The surface of bacterial YmcA that this 78-residue minibinder covers is mostly helical, with hydrophobic side chains interspersed with glutamates and lysines. Structures and outcomes alike are computed rather than measured, each effect on binding reflecting how a structure predictor rates the interface.

Target sequence: MTYSKAEILQAAEKLKQQLENTEEIQFYKLAEEKINANKKVAAKVAQIKALQKEAVNLEHYQKYEAMKLTEKKIDQVQAEIDNLPIVAEFRRAQAEANELLQSVTKEINVEVSESAD

Starting binder: QTSARSRARAEKIAREAVRAVRSAARRRKAGRGDSTDEEERYALKEFLEALKPIVGEIMGDNGFFLDFSFFDFLAALL

Here is the predicted structure of the unmutated complex.
């Protein structure tokens, strides 16, 4: 191998900057800021975290039936979060960013495969 | 689904990145007088490995809402 790792890392950093300039990634970053600032989401996340801690304690004391009831309540709060319009918006933004990243990765794979010829 | 415009942009970004990696591999080769496709392939593989943590930086830690696994796609490449 006769290449510099620093030059490869520089190429990766340049790719990162190009991705961050796309509408998909910019939109995702804005949606992330909005969901992290949403007090209703934060309250429900805090509720799930408290229930998860309760479930861990119940598991530790081998109270498996009570643990299952707590897990059902976690699922209910998760469903409430998923029904929030801001969460739906965030998941769409994440999906579009993921599609862009997958498309870039696919094209890199094509280039790598063709270079063997 | 992904638009034709988005796919064209992804192609351009990917081609520019791969071209930069190949240029780096060729500059090191020229300094040694030898050239092989194996050296370019190793450089591209190392580039893909470096890309994994960068994707994590772009997407952030949002595991509570969605588990986005960029590494599943990169693992298929490697």
């Amino acid at each position: 191998m006769t290449y510099s790792k620093a030059e490869i890392l520089q190429a990766a950093e340049k790719l990162k900057q190009q991705l961050e300039n796309t509408e998909e990634i910019q939109f995702y970053k804005l949606a992330e800021e909005k969901i992290n600032a949403n007090k209703k989401v934060a309250a429900k996340v805090a509720q799930i975290k408290a229930l998860q801690k309760e479930a861990v304690n119940l598991e530790h004391y081998q109270k498996y039936e009570a643990m299952k009831l707590t897990e059902k309540k976690i699922d209910q709060v998760q469903a409430e979060i998923d029904n929030l319009p801001i969460v739906a918006e965030f998941r769409r933004a994440q999906a579009e960013a993921n599609e862009l990243l997958q498309s870039v990765t696919k094209e890199i794979n094509v280039e790598v495969s063709e270079s063997a010829d | 689904q992904t638009s034709a415009r988005s796919r064209a942009r992804a192609e351009k970004i990917a081609r520019e990145a791969v071209r930069a990696v190949r240029s780096a591999a060729r500059r090191r080769k020229a300094g040694r007088g030898d050239s092989t496709d194996e050296e370019e392939r190793y450089a591209l593989k190392e580039f893909l490995e470096a890309l994994k943590p960068i994707v994590g930086e772009i997407m952030g830690d949002n595991g509570f809402f969605l588990d986005f696994s960029f590494f599943d796609f990169l693992a298929a490449l490697l």

Binder residues are identified below by position, while names such as L15 belong to the target. The starting binder is the first parent sequence, and a mutant's replacements carry forward only if it outperforms its parent.

The first mutant changes S to A at position 6, D to E at 37, L to M at 48 and I to K at 58. The old residues respectively hydrogen-bond to E24, graze S115, touch I108, and nestle against K16, L19 and I25. Predicted binding is greatly reduced. The lysine finds no stable partner and the binder shifts, suggesting that a charge is poorly tolerated in the isoleucine's largely hydrophobic site.

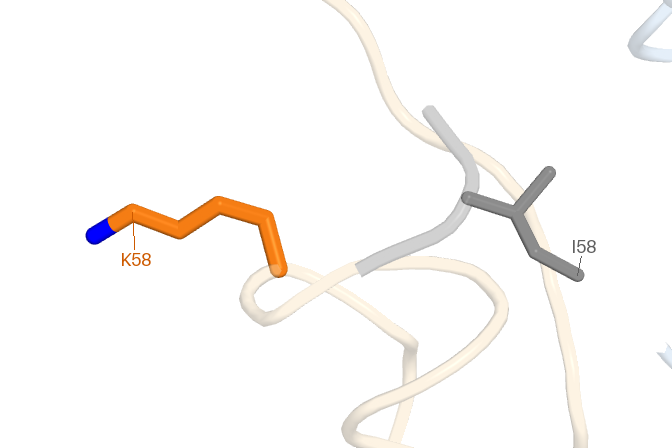
I to K at position 58, with the old binder overlaid on the new pose; old side chains are gray, new ones orange and target residues blue, though none is near enough here. Each close-up shows one of several predicted models, with close polar atoms joined by dashes; the description keeps to bonds found in a majority of the models.

S to T at position 6 and I to L at 13 alter the E24 hydrogen-bond partner and a contact with Q18, L19 and V104. This mutant is superior by the score and becomes the parent sequence. Threonine keeps the bond and adds packing against E99 and L100, while leucine retains only Q18. Threonine's extra methyl plausibly helps, though neither replacement is tested alone.

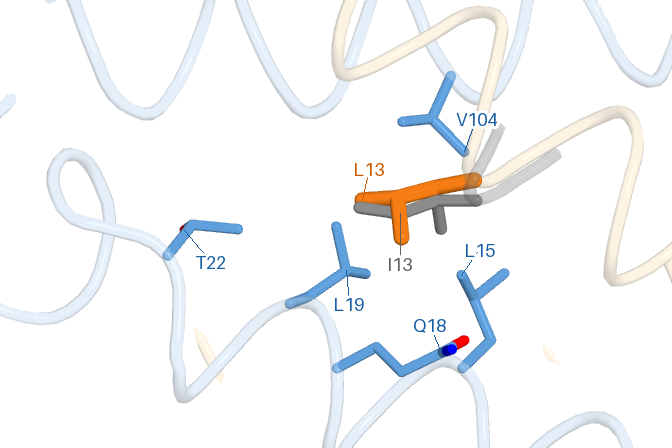
I to L at position 13, among L15, Q18, L19, T22 and V104.

Next come R to Q at position 15, F to L at 68 and F to I at 73. The arginine grazes E107, and the rings cover N98, Q102 and T105. Predicted binding is essentially unchanged. Positions 15 and 68 disengage, but isoleucine takes over N98 and Q102, perhaps compensating.

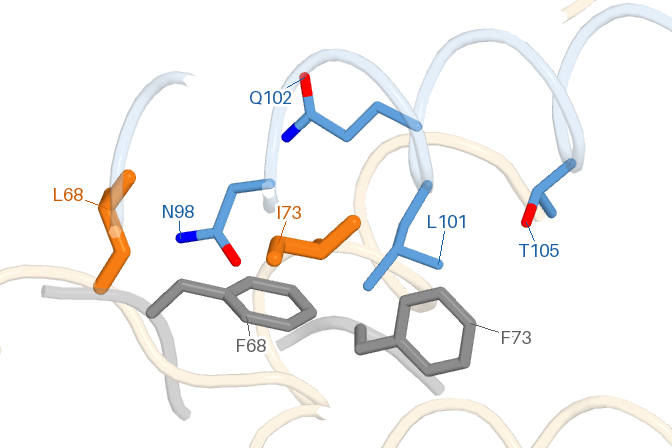
F to I at position 73 and F to L at 68, near N98, Q102 and T105.

Another mutant combines A to V at position 10, R to M at 41, E to S at 57 and L to F at 77. Alanine lies against S103 and V104; the others meet S115, K16 and T105, respectively. It underperforms badly in silico. Valine contacts L19 and V104, and position 6 loses E24 and L100, as though added bulk displaces the first helix.

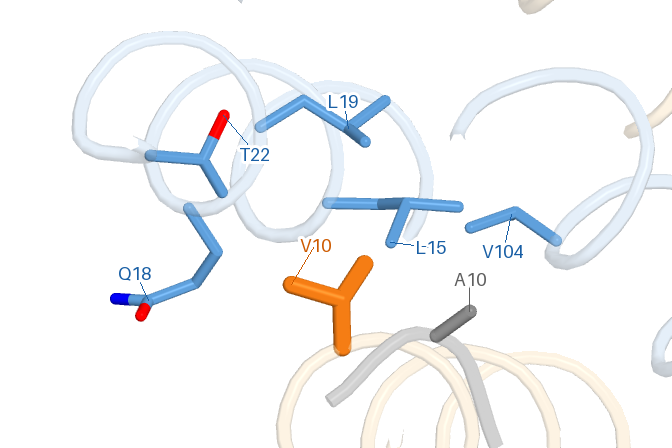
A to V at position 10, near L19 and V104, with the old binder overlaid on the new pose.

R to K at position 9 and D to S at 67 replace the salt-bridge partners of E24 and R91. The result is inferior by the score. Both bridges disappear, even though lysine keeps the positive charge, and either loss could contribute.

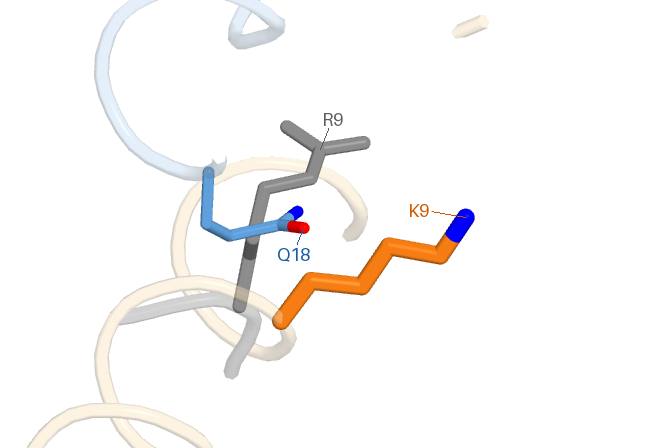
R to K at position 9, near Q18, with the old binder overlaid on the new pose.

A to Y at position 10 accompanies R to N at 22, I to Y at 58 and A to H at 76. The first three sites touch S103 and V104, bridge to E111, and pack against L19, I25 and L101; the last is free. Predicted binding falls sharply. No reliable pose emerges, possibly because the tyrosines overfill closely packed sites.

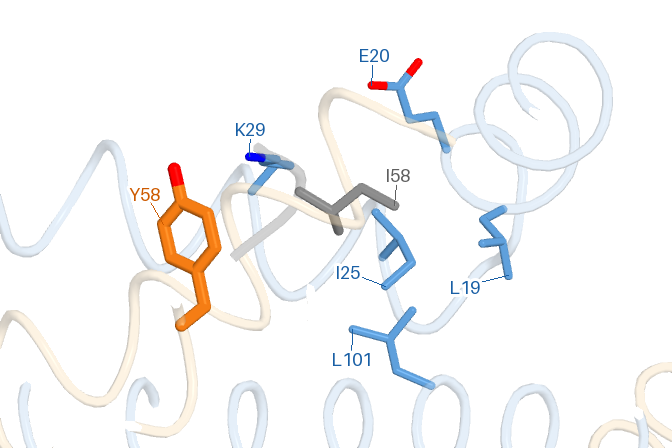
I to Y at position 58, overlaid on the earlier pose near L19, I25 and L101.

The next replacements are V to M at position 21, A to G at 24, L to H at 48 and L to M at 77. The originals respectively skim I8 and A11, touch E7, cover I108 and V112, and meet T105. The mutant underperforms in silico. Glycine nearly loses E7, and histidine trades hydrophobic partners for T105 and a hydrogen bond to N109. Those losses may outweigh position 21's new contact with Y3.

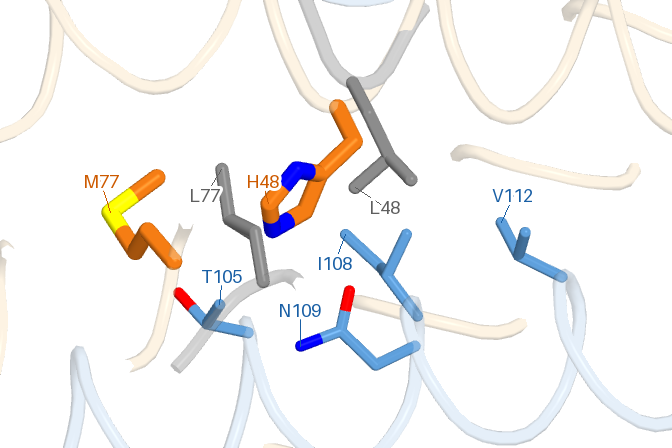
L to H at position 48 and L to M at 77, near T105, I108, N109 and V112.

L to F at position 13, A to L at 14 and L to V at 48 change residues resting on Q18, on V104 and E107, and on I108 and V112. This combination is far inferior by the score. The binder cannot be placed with confidence; crowding by two enlarged neighbors on its first helix is one possible cause.

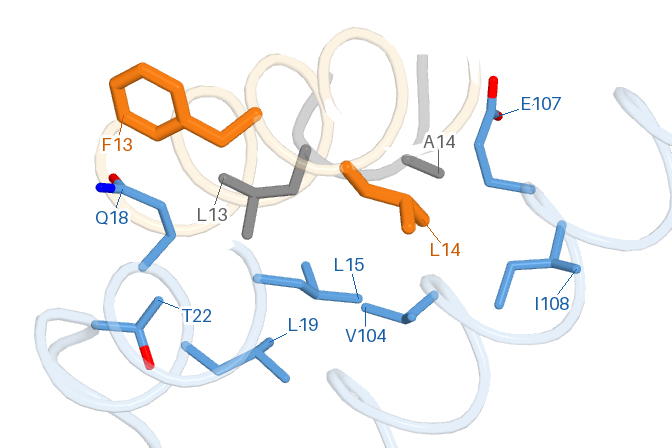
A to L at position 14 and L to F at 13, near Q18, V104 and E107.

R to K at position 22 and L to Q at 44 involve a salt bridge to E111 and packing against V112. Predicted binding is much reduced. Both interactions persist, so the contacts leave this result unexplained.

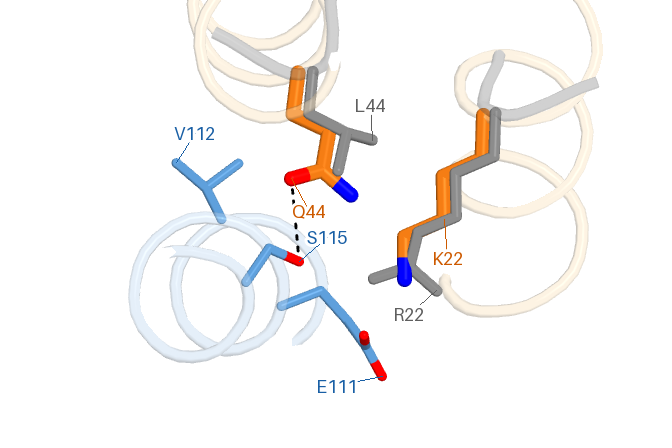
L to Q at position 44 and R to K at 22, beside E111, V112 and S115.

E to R at position 11, R to G at 28 and A to L at 50 replace an acid close to E107, a hydrogen-bond partner of S4, and a methyl scarcely reaching L9 and A12. The mutant outperforms its parent in silico, and all three replacements carry forward. Arginine turns likely repulsion into a salt bridge with E107, while leucine spans I8, L9 and A12. Both charge matching and fuller hydrophobic packing may contribute.

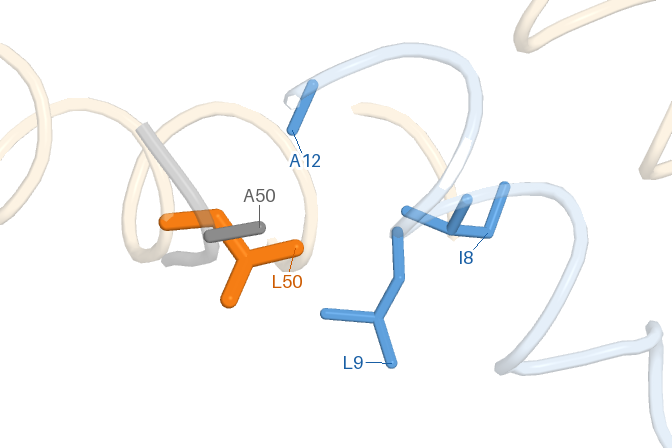
A to L at position 50, beside I8, L9 and A12.

R to V at position 9 comes with A to G at 14 and E to D at 39. Arginine contacts T22 and E24, alanine meets V104 and E107, and glutamate brushes T2 and Y3. The score is comparable. Valine settles against L100, the other two make only faint contact, and the binder's arginine at position 5 takes up the E24 bridge, which may offset the loss.

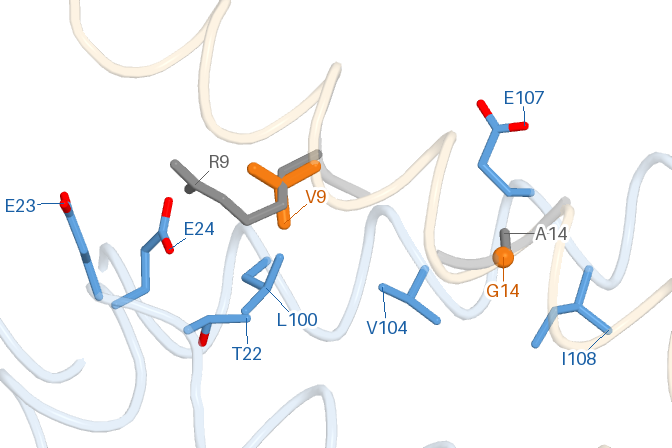
R to V at position 9 and A to G at 14, near E24, L100, V104 and E107.

E to K at both positions 38 and 39 reverses two charges, the first without a lasting contact and the second just reaching T2 and Y3. Predicted binding holds steady. Lysine 39 touches M1, but charge seems to matter little at this edge.

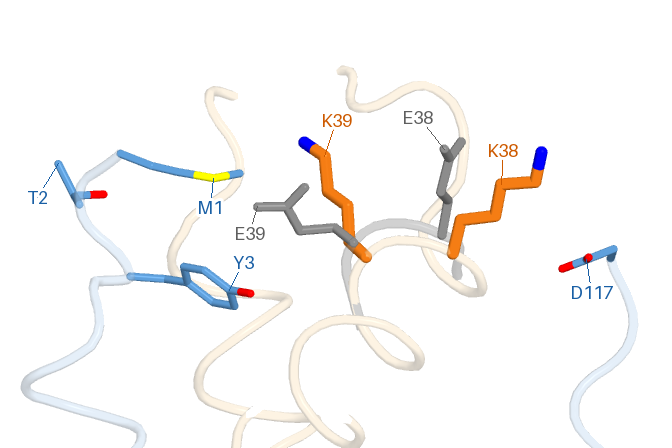
E to K at positions 38 and 39, with M1, T2, Y3 and D117.

Y to Q at position 42 and I to N at 54 replace side chains lying against Y3 and against A12 and K16. By the score, the mutant is inferior. Glutamine hardly reaches Y3 and asparagine disengages, consistent with polar amides substituting poorly for nonpolar packing surface.

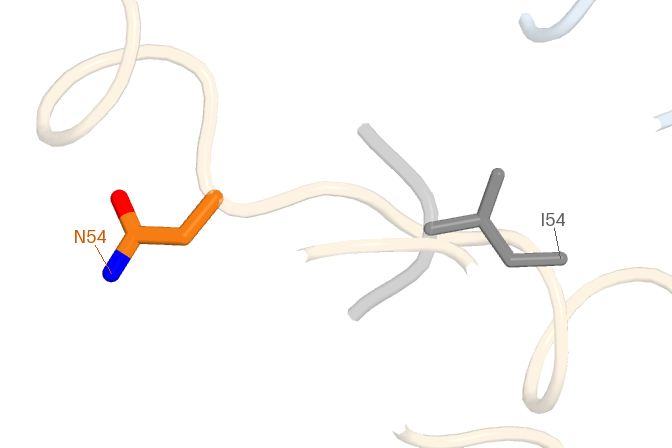
I to N at position 54, with the old binder overlaid on the new pose.

E to Q at position 16 and E to D at 46 modify a hydrogen-bond partner of Q18 and an acid engaging Y3 and K5. The mutant performs much like its parent in silico. All these interactions survive, apparently tolerating a neutral amide and a shorter acid.

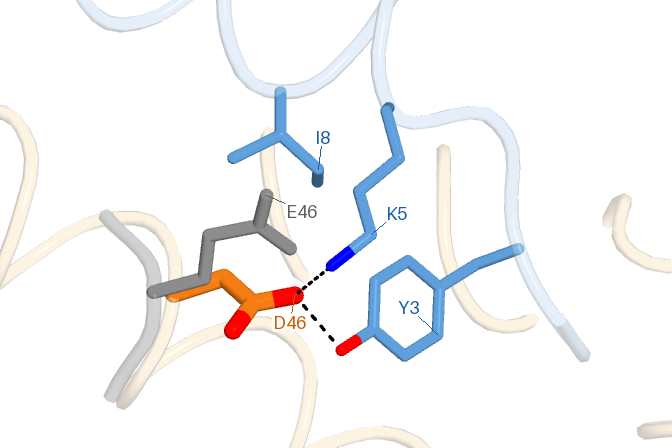
E to D at position 46, beside Y3, K5 and I8.

A to T at position 10 joins R to I at 41, A to V at 43 and L to M at 77. The first three originals contact S103 and V104, A116, and Y3, while leucine skims Q102, K106 and N109. Predicted binding is strongly reduced. Threonine keeps its neighbors and valine reaches I8, but positions 3 and 6 lose hydrogen bonds to E99 and E24. Branching at position 10 may again disturb the first helix.

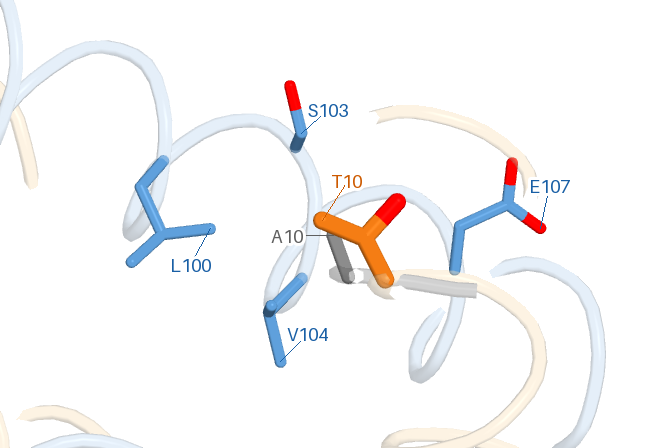
A to T at position 10, among L100, S103, V104 and E107.

R to N at position 11, L to H at 50 and L to A at 51 affect the E107 bridge and leucines covering I8, L9, A12 and L15. In silico, the mutant underperforms. Asparagine loses the bridge, histidine keeps only L9 and alanine no longer reaches L15, probably costing both electrostatic attraction and hydrophobic burial.

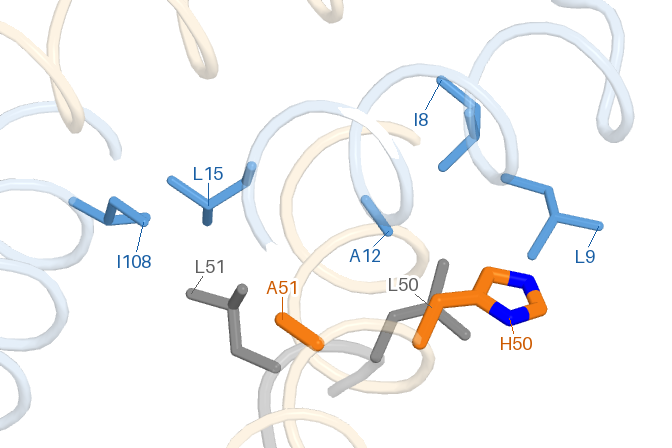
L to H at position 50 and L to A at 51, near I8, L9, A12 and L15.

E to T at position 39, L to R at 48, M to L at 59 and L to F at 77 come together. Positions 39 and 77 have only glancing contacts; 48 touches I108 and N109, and 59 touches Y28, A97 and L101. Predicted binding is about the same. Leucine preserves Y28 and L101, arginine meets V112, and the other two add packing, perhaps balancing the losses.

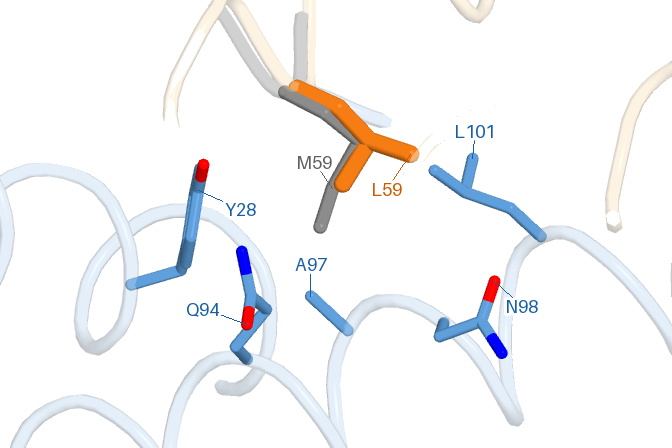
M to L at position 59, near Y28, A97 and L101.

A to G at position 10 is combined with E to I at 39, E to K at 57 and L to H at 66. The old residues respectively abut S103 and V104, brush T2 and Y3, bridge to K16, and touch Q94. Predicted binding is improved, making this the parent sequence. All four new residues make little contact, but position 7 gains E99, 14 gains I108, and 15 bridges to E107. Glycine may let the first helix settle closer, although its effect is not isolated.

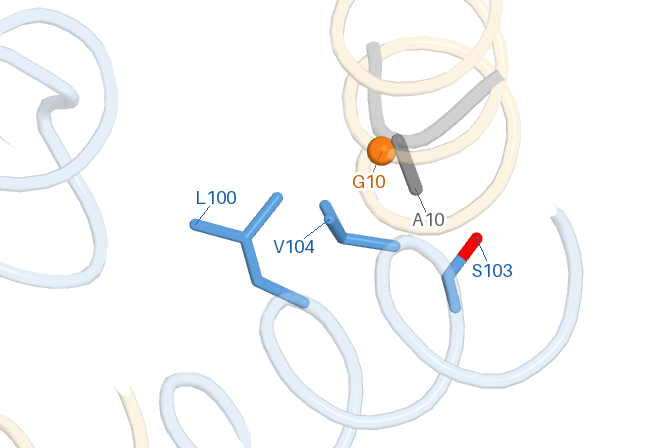
A to G at position 10, beside L100, S103 and V104.

R to Q at position 15, K to E at 57 and M to L at 59 replace an E107 salt-bridge partner, a lysine grazing K29, and a methionine against Y28, A97, N98 and L101. The mutant is inferior by the score. The K16 bridge returns, but the E107 bridge becomes a hydrogen bond and leucine misses A97 and N98. The replacements at 15 and 59 were tolerated earlier, so any cost may depend on this parent's added contacts.

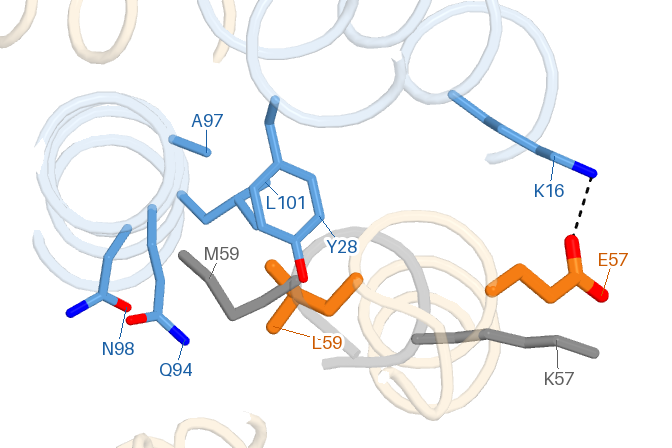
M to L at position 59 and K to E at 57, near K16, Y28, A97 and L101.

The best design overall is the mutant that introduces glycine at position 10, and its predicted binding is greatly improved over the start, with a confidently modelled interface. It also carries T at 6, R at 11, L at 13, G at 28, I at 39, L at 50, K at 57 and H at 66.

Final binder: QTSARTRARGRKLAREAVRAVRSAARRGKAGRGDSTDEIERYALKEFLELLKPIVGKIMGDNGFFHDFSFFDFLAALL

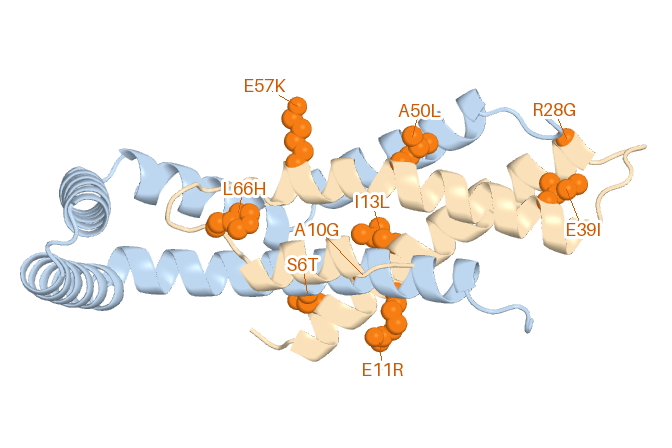
The final complex, with the target pale blue, the binder pale orange and side chains differing from the start as orange spheres.

The predictions favor a hydrophobic face on the binder's second helix: leucines at 50 and 51 against I8, L9 and L15, and isoleucines at 54 and 58 against A12, L19, I25 and L101, with methionine at 59 beside Y28. Phenylalanines at 47, 64 and 65 also pack extensively, though they are never varied. On the first helix, the preference is for a very small residue at 10, a small one at 14, threonine at 6, and arginines facing E107 and E111.

Because replacements come in groups, individual preferences remain inferences. Positions 38 and 39 appear permissive, whereas the predictions argue against enlarging position 10, placing polar side chains at 44, 50, 54 or 58, or trimming the leucine at 51.